The surface we are looking at has two parts: an exposed strand near the target's N-terminus, and a neighbouring patch of sheet and loop where hydrophobic side chains lie beside a histidine and an arginine. It belongs to a DUF6383 domain-containing protein from Bacteroidota, and our sequence may be just one domain of it.

Here is the target: MLGGSVVTSEVKISPTTGLSTLAAEGIYVWGERGEISIEIPDSASERTAHIYNVSGMLARTLSLQGTEGQVAVPAGIYIVRIGTAIEKVVVR

And here is the starting minibinder, 84 residues long: DNKIKKIGEKYNKKLKKAAGDWMVAMETEFDEKKGIVNFIIILFGEDRAWLFEFEAPKKDYKKIKKNFKEVLKRIKKIVKKYNQ

Predicted structure:
Amino acid sequence: MLGGSVVTSEVKISPTTGLSTLAAEGIYVWGERGEISIEIPDSASERTAHIYNVSGMLARTLSLQGTEGQVAVPAGIYIVRIGTAIEKVVVR
Amino acid sequence: DNKIKKIGEKYNKKLKKAAGDWMVAMETEFDEKKGIVNFIIILFGEDRAWLFEFEAPKKDYKKIKKNFKEVLKRIKKIVKKYNQ
């Protein structure tokens, strides 16, 4: 809850080809053929992944009930946000 | 109430124009129990992003527009800084 004023956060975008800087938080996001896969820790308070395409459109939203989830998407480049954690992924 | 959607669409166009070649995303989330709307705007750079968040009562259109104008201002400043 932000209290009605604009809050700005600046965050790093994790690269698609290396170890994610999110791994220290227990968050793993990766692309496989035709899907995006996500893991979060049991204790995560942020459990919704927001998946944007390169046009900036919200392509998919995934709310994880447990610690793992997958979502089918066309091949392409996507940006996945969970809370303030952001990662760019490639889906083949 | 479609008025919030129309406001969001208007400002989404303005945000994308202000961002130029930079990628912008916007989400609108409603909390019907509290009667509030939350906006999340994301400006994507090459290796970092800026998240702009605000909330307002869902019928406080003046506050919603005011906050969108503030996000516009901040995006223009960031884009100008990093394009120089």

Every structure and binding outcome that follows is a computer prediction, not a measurement.

The binder's third strand pairs with the target's exposed strand through backbone hydrogen bonds to V7, S9 and V11. Its second helix covers target V6, and its first two strands lie across target Y52, I79 and R81. We compare each mutant with the template, meaning the best design so far.

We begin with E46K, and predicted affinity stays about the same. Binder E46 sits in a loop and only grazes target K88, while the lysine finds no lasting partner. Charge seems to matter little this far out, and we keep the starting template.

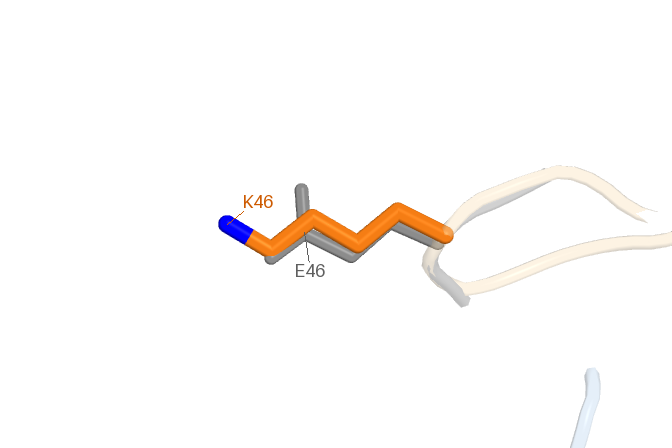
E46K, with the old side chain gray and the new one orange; target residues, blue in close-ups, are too distant to appear here. These views use one predicted model apiece and draw its polar contacts as dashes; the text follows the consensus of the predictions, so the two can differ.

Next, L51Y+V71D weakens predicted affinity. Binder L51, in strand 3, pairs its backbone with target S9, and V71, in helix 2, rests against target V6. The mutant cannot be placed reliably on the target. A charge beside a valine is plausibly costly, as is a bulkier ring, but we cannot separate the two.

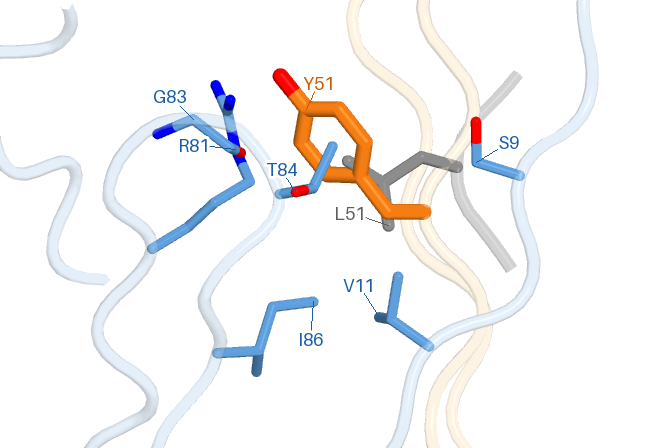
L51Y, laid onto the template's pose, with target S9, V11, R81, T84 and I86.

Y82N: a far worse binder, by prediction. The tyrosine, near the end of helix 2, only brushes target E10, yet the mutant has no convincing docked arrangement. That contact does not explain so large a loss; perhaps the ring supports the binder's own fold.

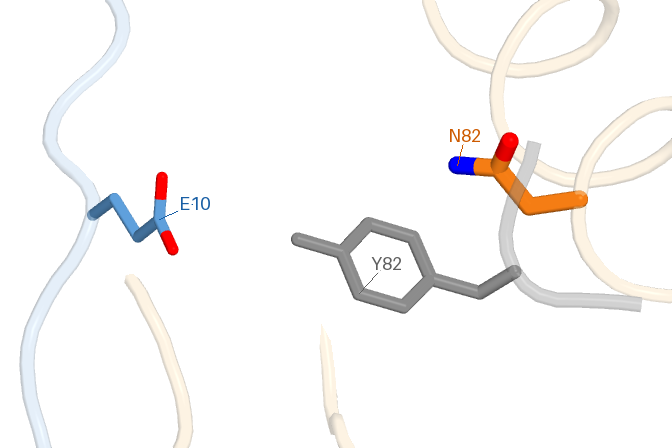
Y82N, laid onto the template's pose, with target E10.

Predicted affinity for M23R+E70D goes down. Binder M23, in strand 1, nestles against target V54, S55, G56 and I79, while E70, in helix 2, touches target V6. The new contacts are uncertain. Arginine may suit that largely nonpolar patch poorly, though the shorter aspartate could also contribute.

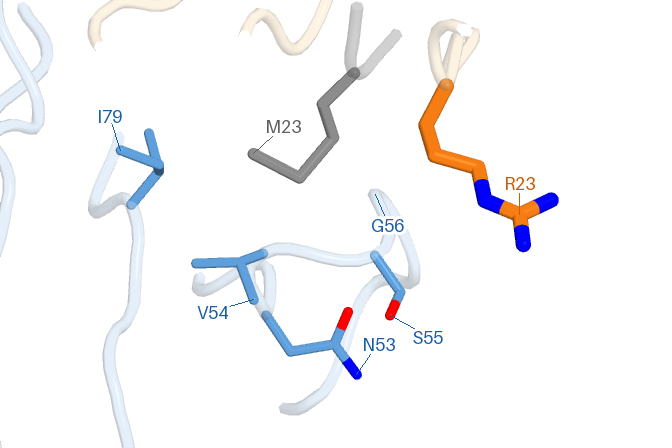
M23R with target N53, V54, S55, G56 and I79.

Now F52M, which sharply weakens predicted affinity. The phenylalanine in strand 3 lies against target T8, and with methionine the complex is no longer well defined. In this template, a flexible chain apparently cannot stand in for the ring.

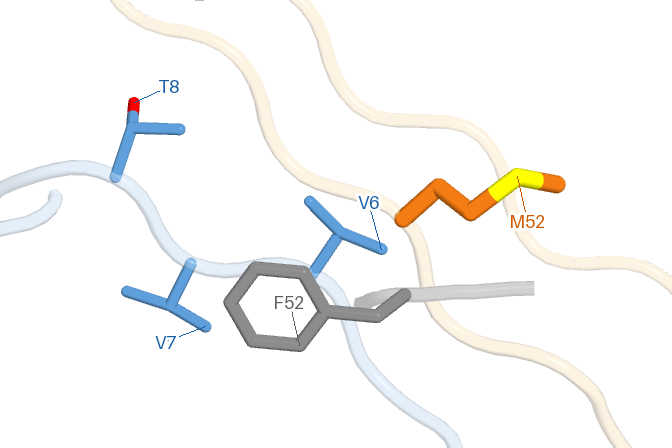
F52M with target V6, V7 and T8.

E27Y: a worse binder in the model. This strand 1 glutamate hydrogen-bonds to target H50 and Y52, touches L58 and forms a salt bridge with R81. We get no trustworthy placement for the mutant, but a large, neutral tyrosine cannot supply that salt bridge, which probably contributes to the loss.

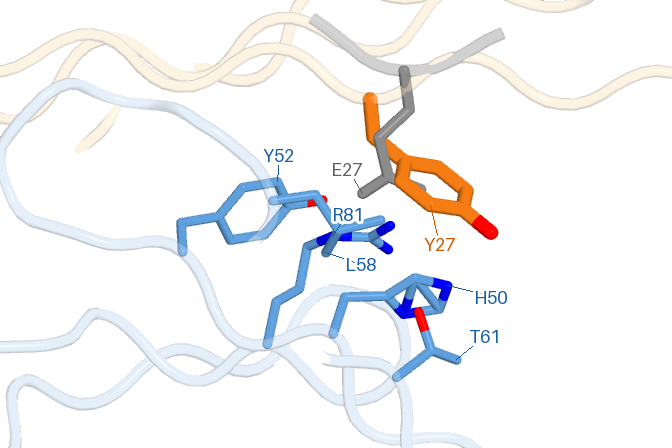
E27Y with target H50, Y52, L58, T61 and R81.

For F52W, predicted affinity falls. The ring against target T8 becomes larger, and the binding geometry becomes uncertain. Being aromatic is evidently not enough here; size and shape seem to count as well.

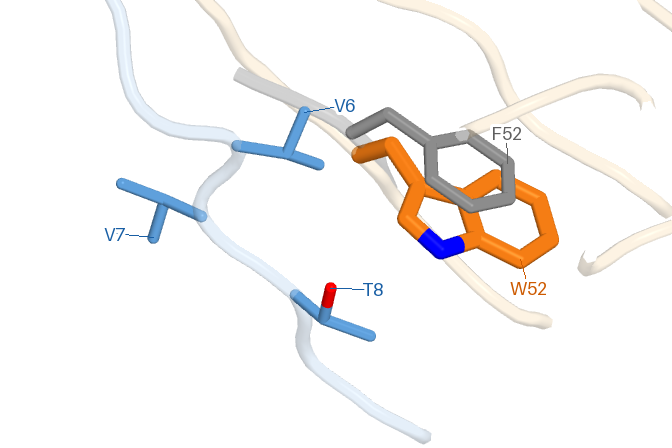
F52W with target V6, V7 and T8.

Then N12L+W50F improves predicted affinity. In helix 1, N12 has no steady partner, whereas leucine lightly brushes target S55, G56 and M57. In strand 3, phenylalanine gives up the tryptophan's hydrogen bond to target E10 but still leans on that residue.

Elsewhere, binder M26 gains a backbone hydrogen bond with target G56, binder M23 and I42 reach target I77 and I86 respectively, and binder R48 loses its packing against target E10. The binder seems to settle more closely over the patch, although neither substitution can take the credit alone. This mutant becomes the template.

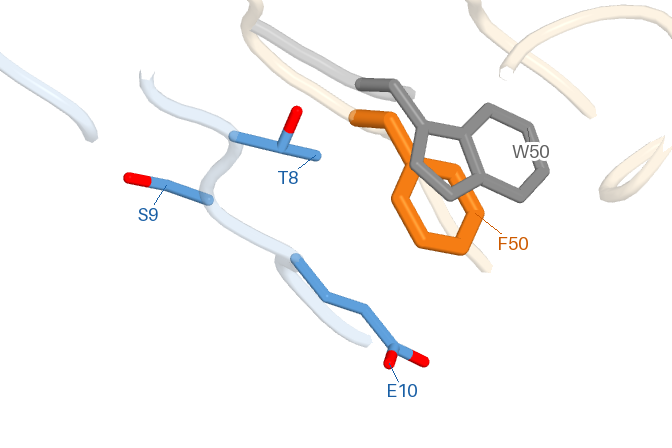
W50F with target T8, S9 and E10.

A25Q+N67V: a much worse binder, as computed. Binder A25, in strand 1, fits against target Y52 and G56, and N67, in helix 2, touches target V6. The mutant finds no dependable fit. Glutamine may be too long for the alanine's space, but the valine could share the blame.

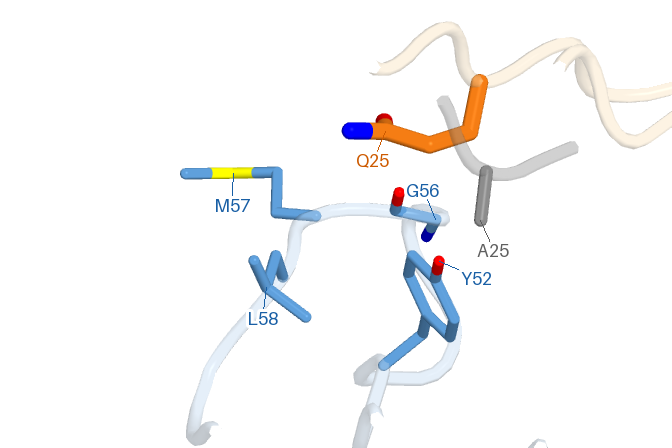
A25Q with target Y52, G56, M57 and L58.

We return to F52M, and on this template predicted affinity goes up. The phenylalanine here touches target V6 and T8. Methionine keeps only T8, but binder F50 now reaches T8 too.

So a substitution that was very damaging before N12L+W50F helps after it. Positions 50 and 52 are neighbours on one face of the strand, so the best side chain at one plausibly depends on the other. We carry M52 forward.

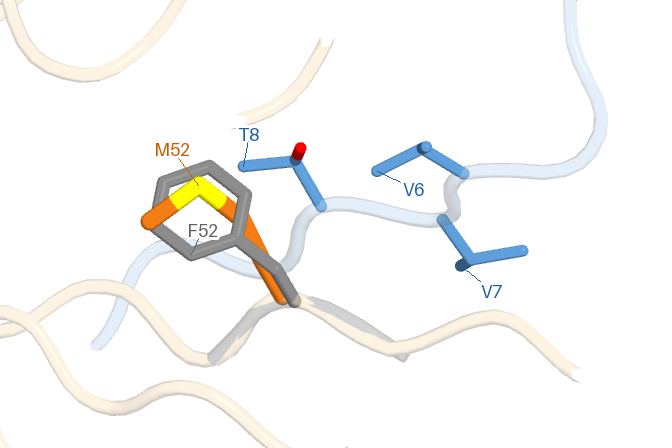
F52M with target V6, V7 and T8.

E27K greatly weakens predicted affinity. We remove the glutamate that bonds to target H50, Y52 and R81, and no reliable complex emerges. Lysine would bring a positive charge up to the arginine. Together with E27Y, this suggests that the site wants a carboxylate.

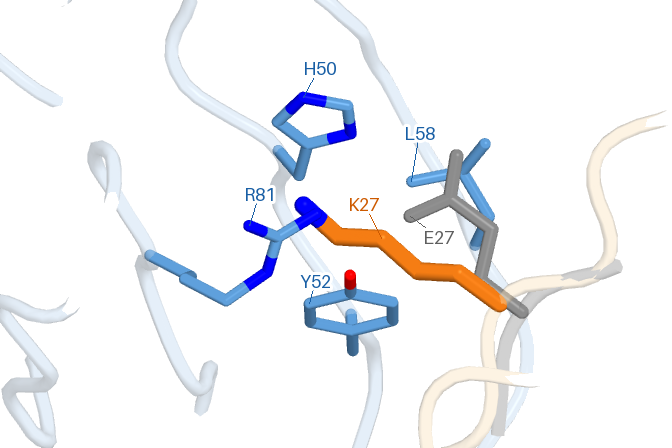
E27K, laid onto the template's pose, with target H50, Y52, L58 and R81.

R74K: a worse predicted binder. From helix 2, the arginine lies against target V6 and hydrogen-bonds to both the V6 backbone and T8. Lysine keeps the packing but makes neither bond, and binder F50 loses touch with target T8. The charge is unchanged, so the branched guanidinium group is probably what matters.

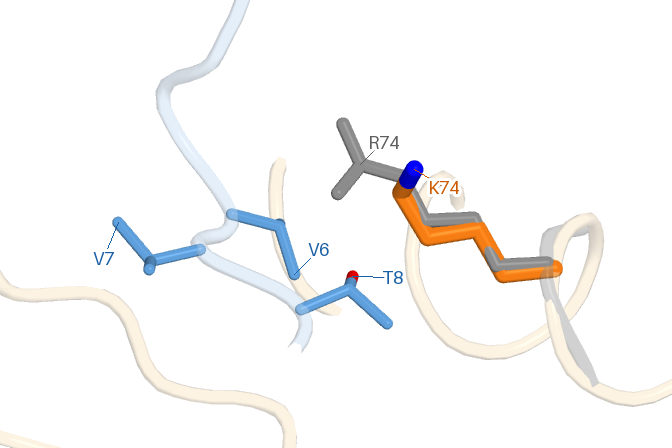
R74K with target V6, V7 and T8.

Predicted affinity for I40T+R74K also drops. Binder I40, in strand 2, rests against target R81, which the smaller threonine hardly reaches. The losses seen with R74K all recur, and since that substitution is harmful alone, we cannot tell what I40T adds.

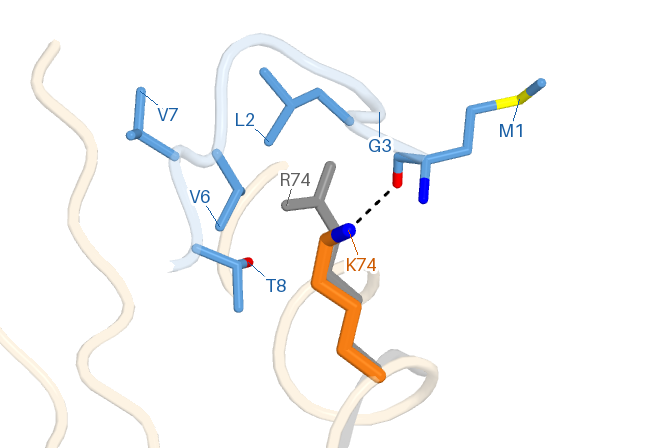
R74K with target M1, L2, G3, V6, V7 and T8.

F50I+N67Y weakens predicted affinity severely. Binder F50 covers target T8 and E10, and binder N67 touches target V6; where their replacements sit is unresolved. Isoleucine may cover the strand less well, or tyrosine may crowd the valine. Both mutants that alter N67 fare badly, but neither alters it alone.

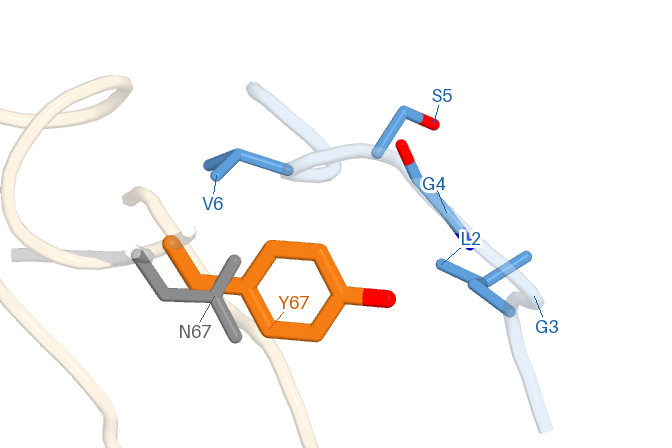
N67Y with target L2, G3, G4, S5 and V6.

F44A+F54M: a better binder, by prediction. In strand 2, F44 touches target I13, I79, I86, E87 and K88, and alanine keeps only I79. In strand 3, methionine takes over the contact of F54 with target V6.

Meanwhile, the backbone of binder G45 gains a hydrogen bond to target K88, and binder K16 and M23 settle against target S55 and Y78 respectively. Removing a ring may let the adjoining loop approach, though the substitutions are not tested separately. Both enter the template.

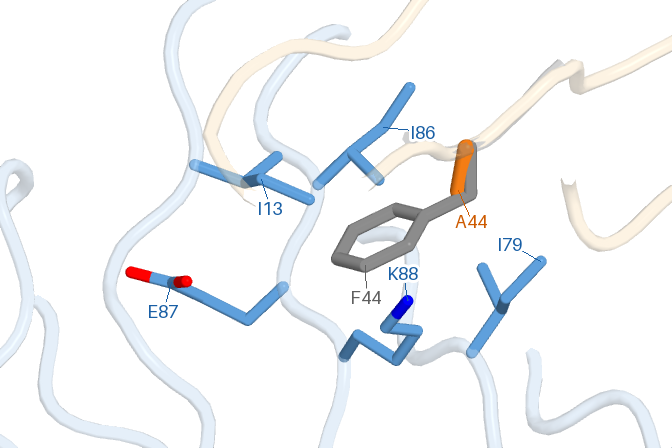
F44A with target I13, I79, I86, E87 and K88.

With A56S, predicted affinity goes down. Neither side chain at this strand 3 position keeps in contact with the target, so the interface offers no explanation. A hydroxyl might disturb the binder's internal packing.

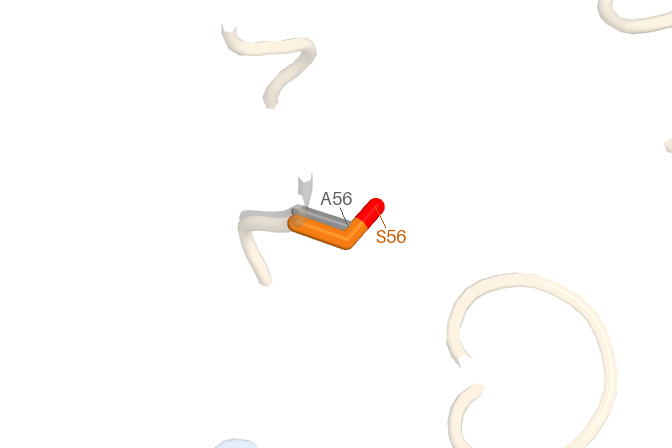
A56S, with no target residue near enough to be drawn.

A56S+K65I likewise lowers predicted affinity. Position 65, in helix 2, has no steady target contact before or after, just like position 56. Binder K16 loses its packing against target S55, which hints at an indirect effect, but A56S alone may account for the decline.

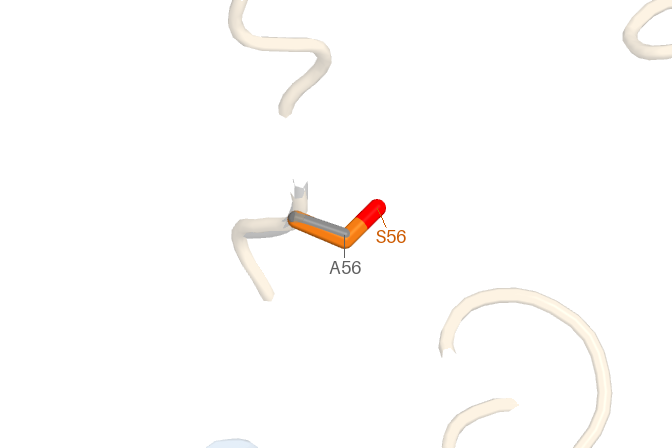
A56S in the double mutant, with no target residue near enough to be drawn.

The best design overall is therefore N12L+F44A+W50F+F52M+F54M. It is predicted to bind far better than the starting design, and its interface is modelled with confidence.

Here is its sequence: DNKIKKIGEKYLKKLKKAAGDWMVAMETEFDEKKGIVNFIIILAGEDRAFLMEMEAPKKDYKKIKKNFKEVLKRIKKIVKKYNQ

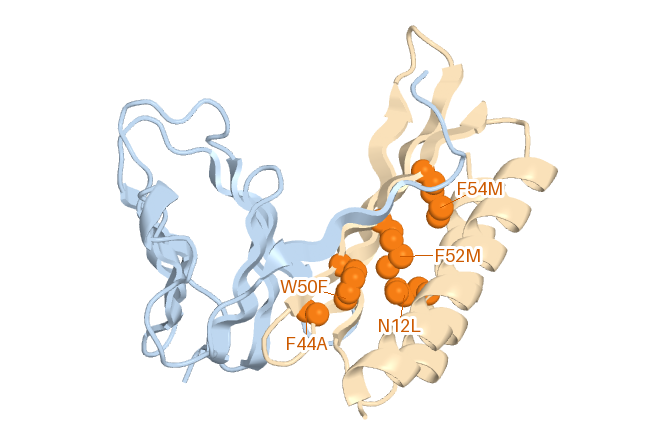
The whole final complex, with the target pale blue, the binder pale orange and the side chains that differ from the start as orange spheres.

So what does this target want? The predictions favor a binder whose backbone, at positions 47, 49, 51 and 53, pairs with target I13, V11, S9 and V7. Around that strand, they favor an arginine at 74 bonding to target V6 and T8, nonpolar M54 and V71 against target V6, and F50 together with M52 over target T8.

On the neighbouring patch, they favor a glutamate at 27 facing target H50, Y52 and R81. The best design surrounds it with hydrophobic M23 and I42 and small alanines at 25 and 44, and adds backbone hydrogen bonds to target G56 and K88.

They argue against a neutral ring or a positive charge at binder position 27, lysine at 74 and, less certainly, charges at 23 and 71 or bulk at 25. They also warn against polar replacements for binder A56 and Y82, despite how little these touch the target, and against assuming that a substitution behaves the same way once its neighbours have changed.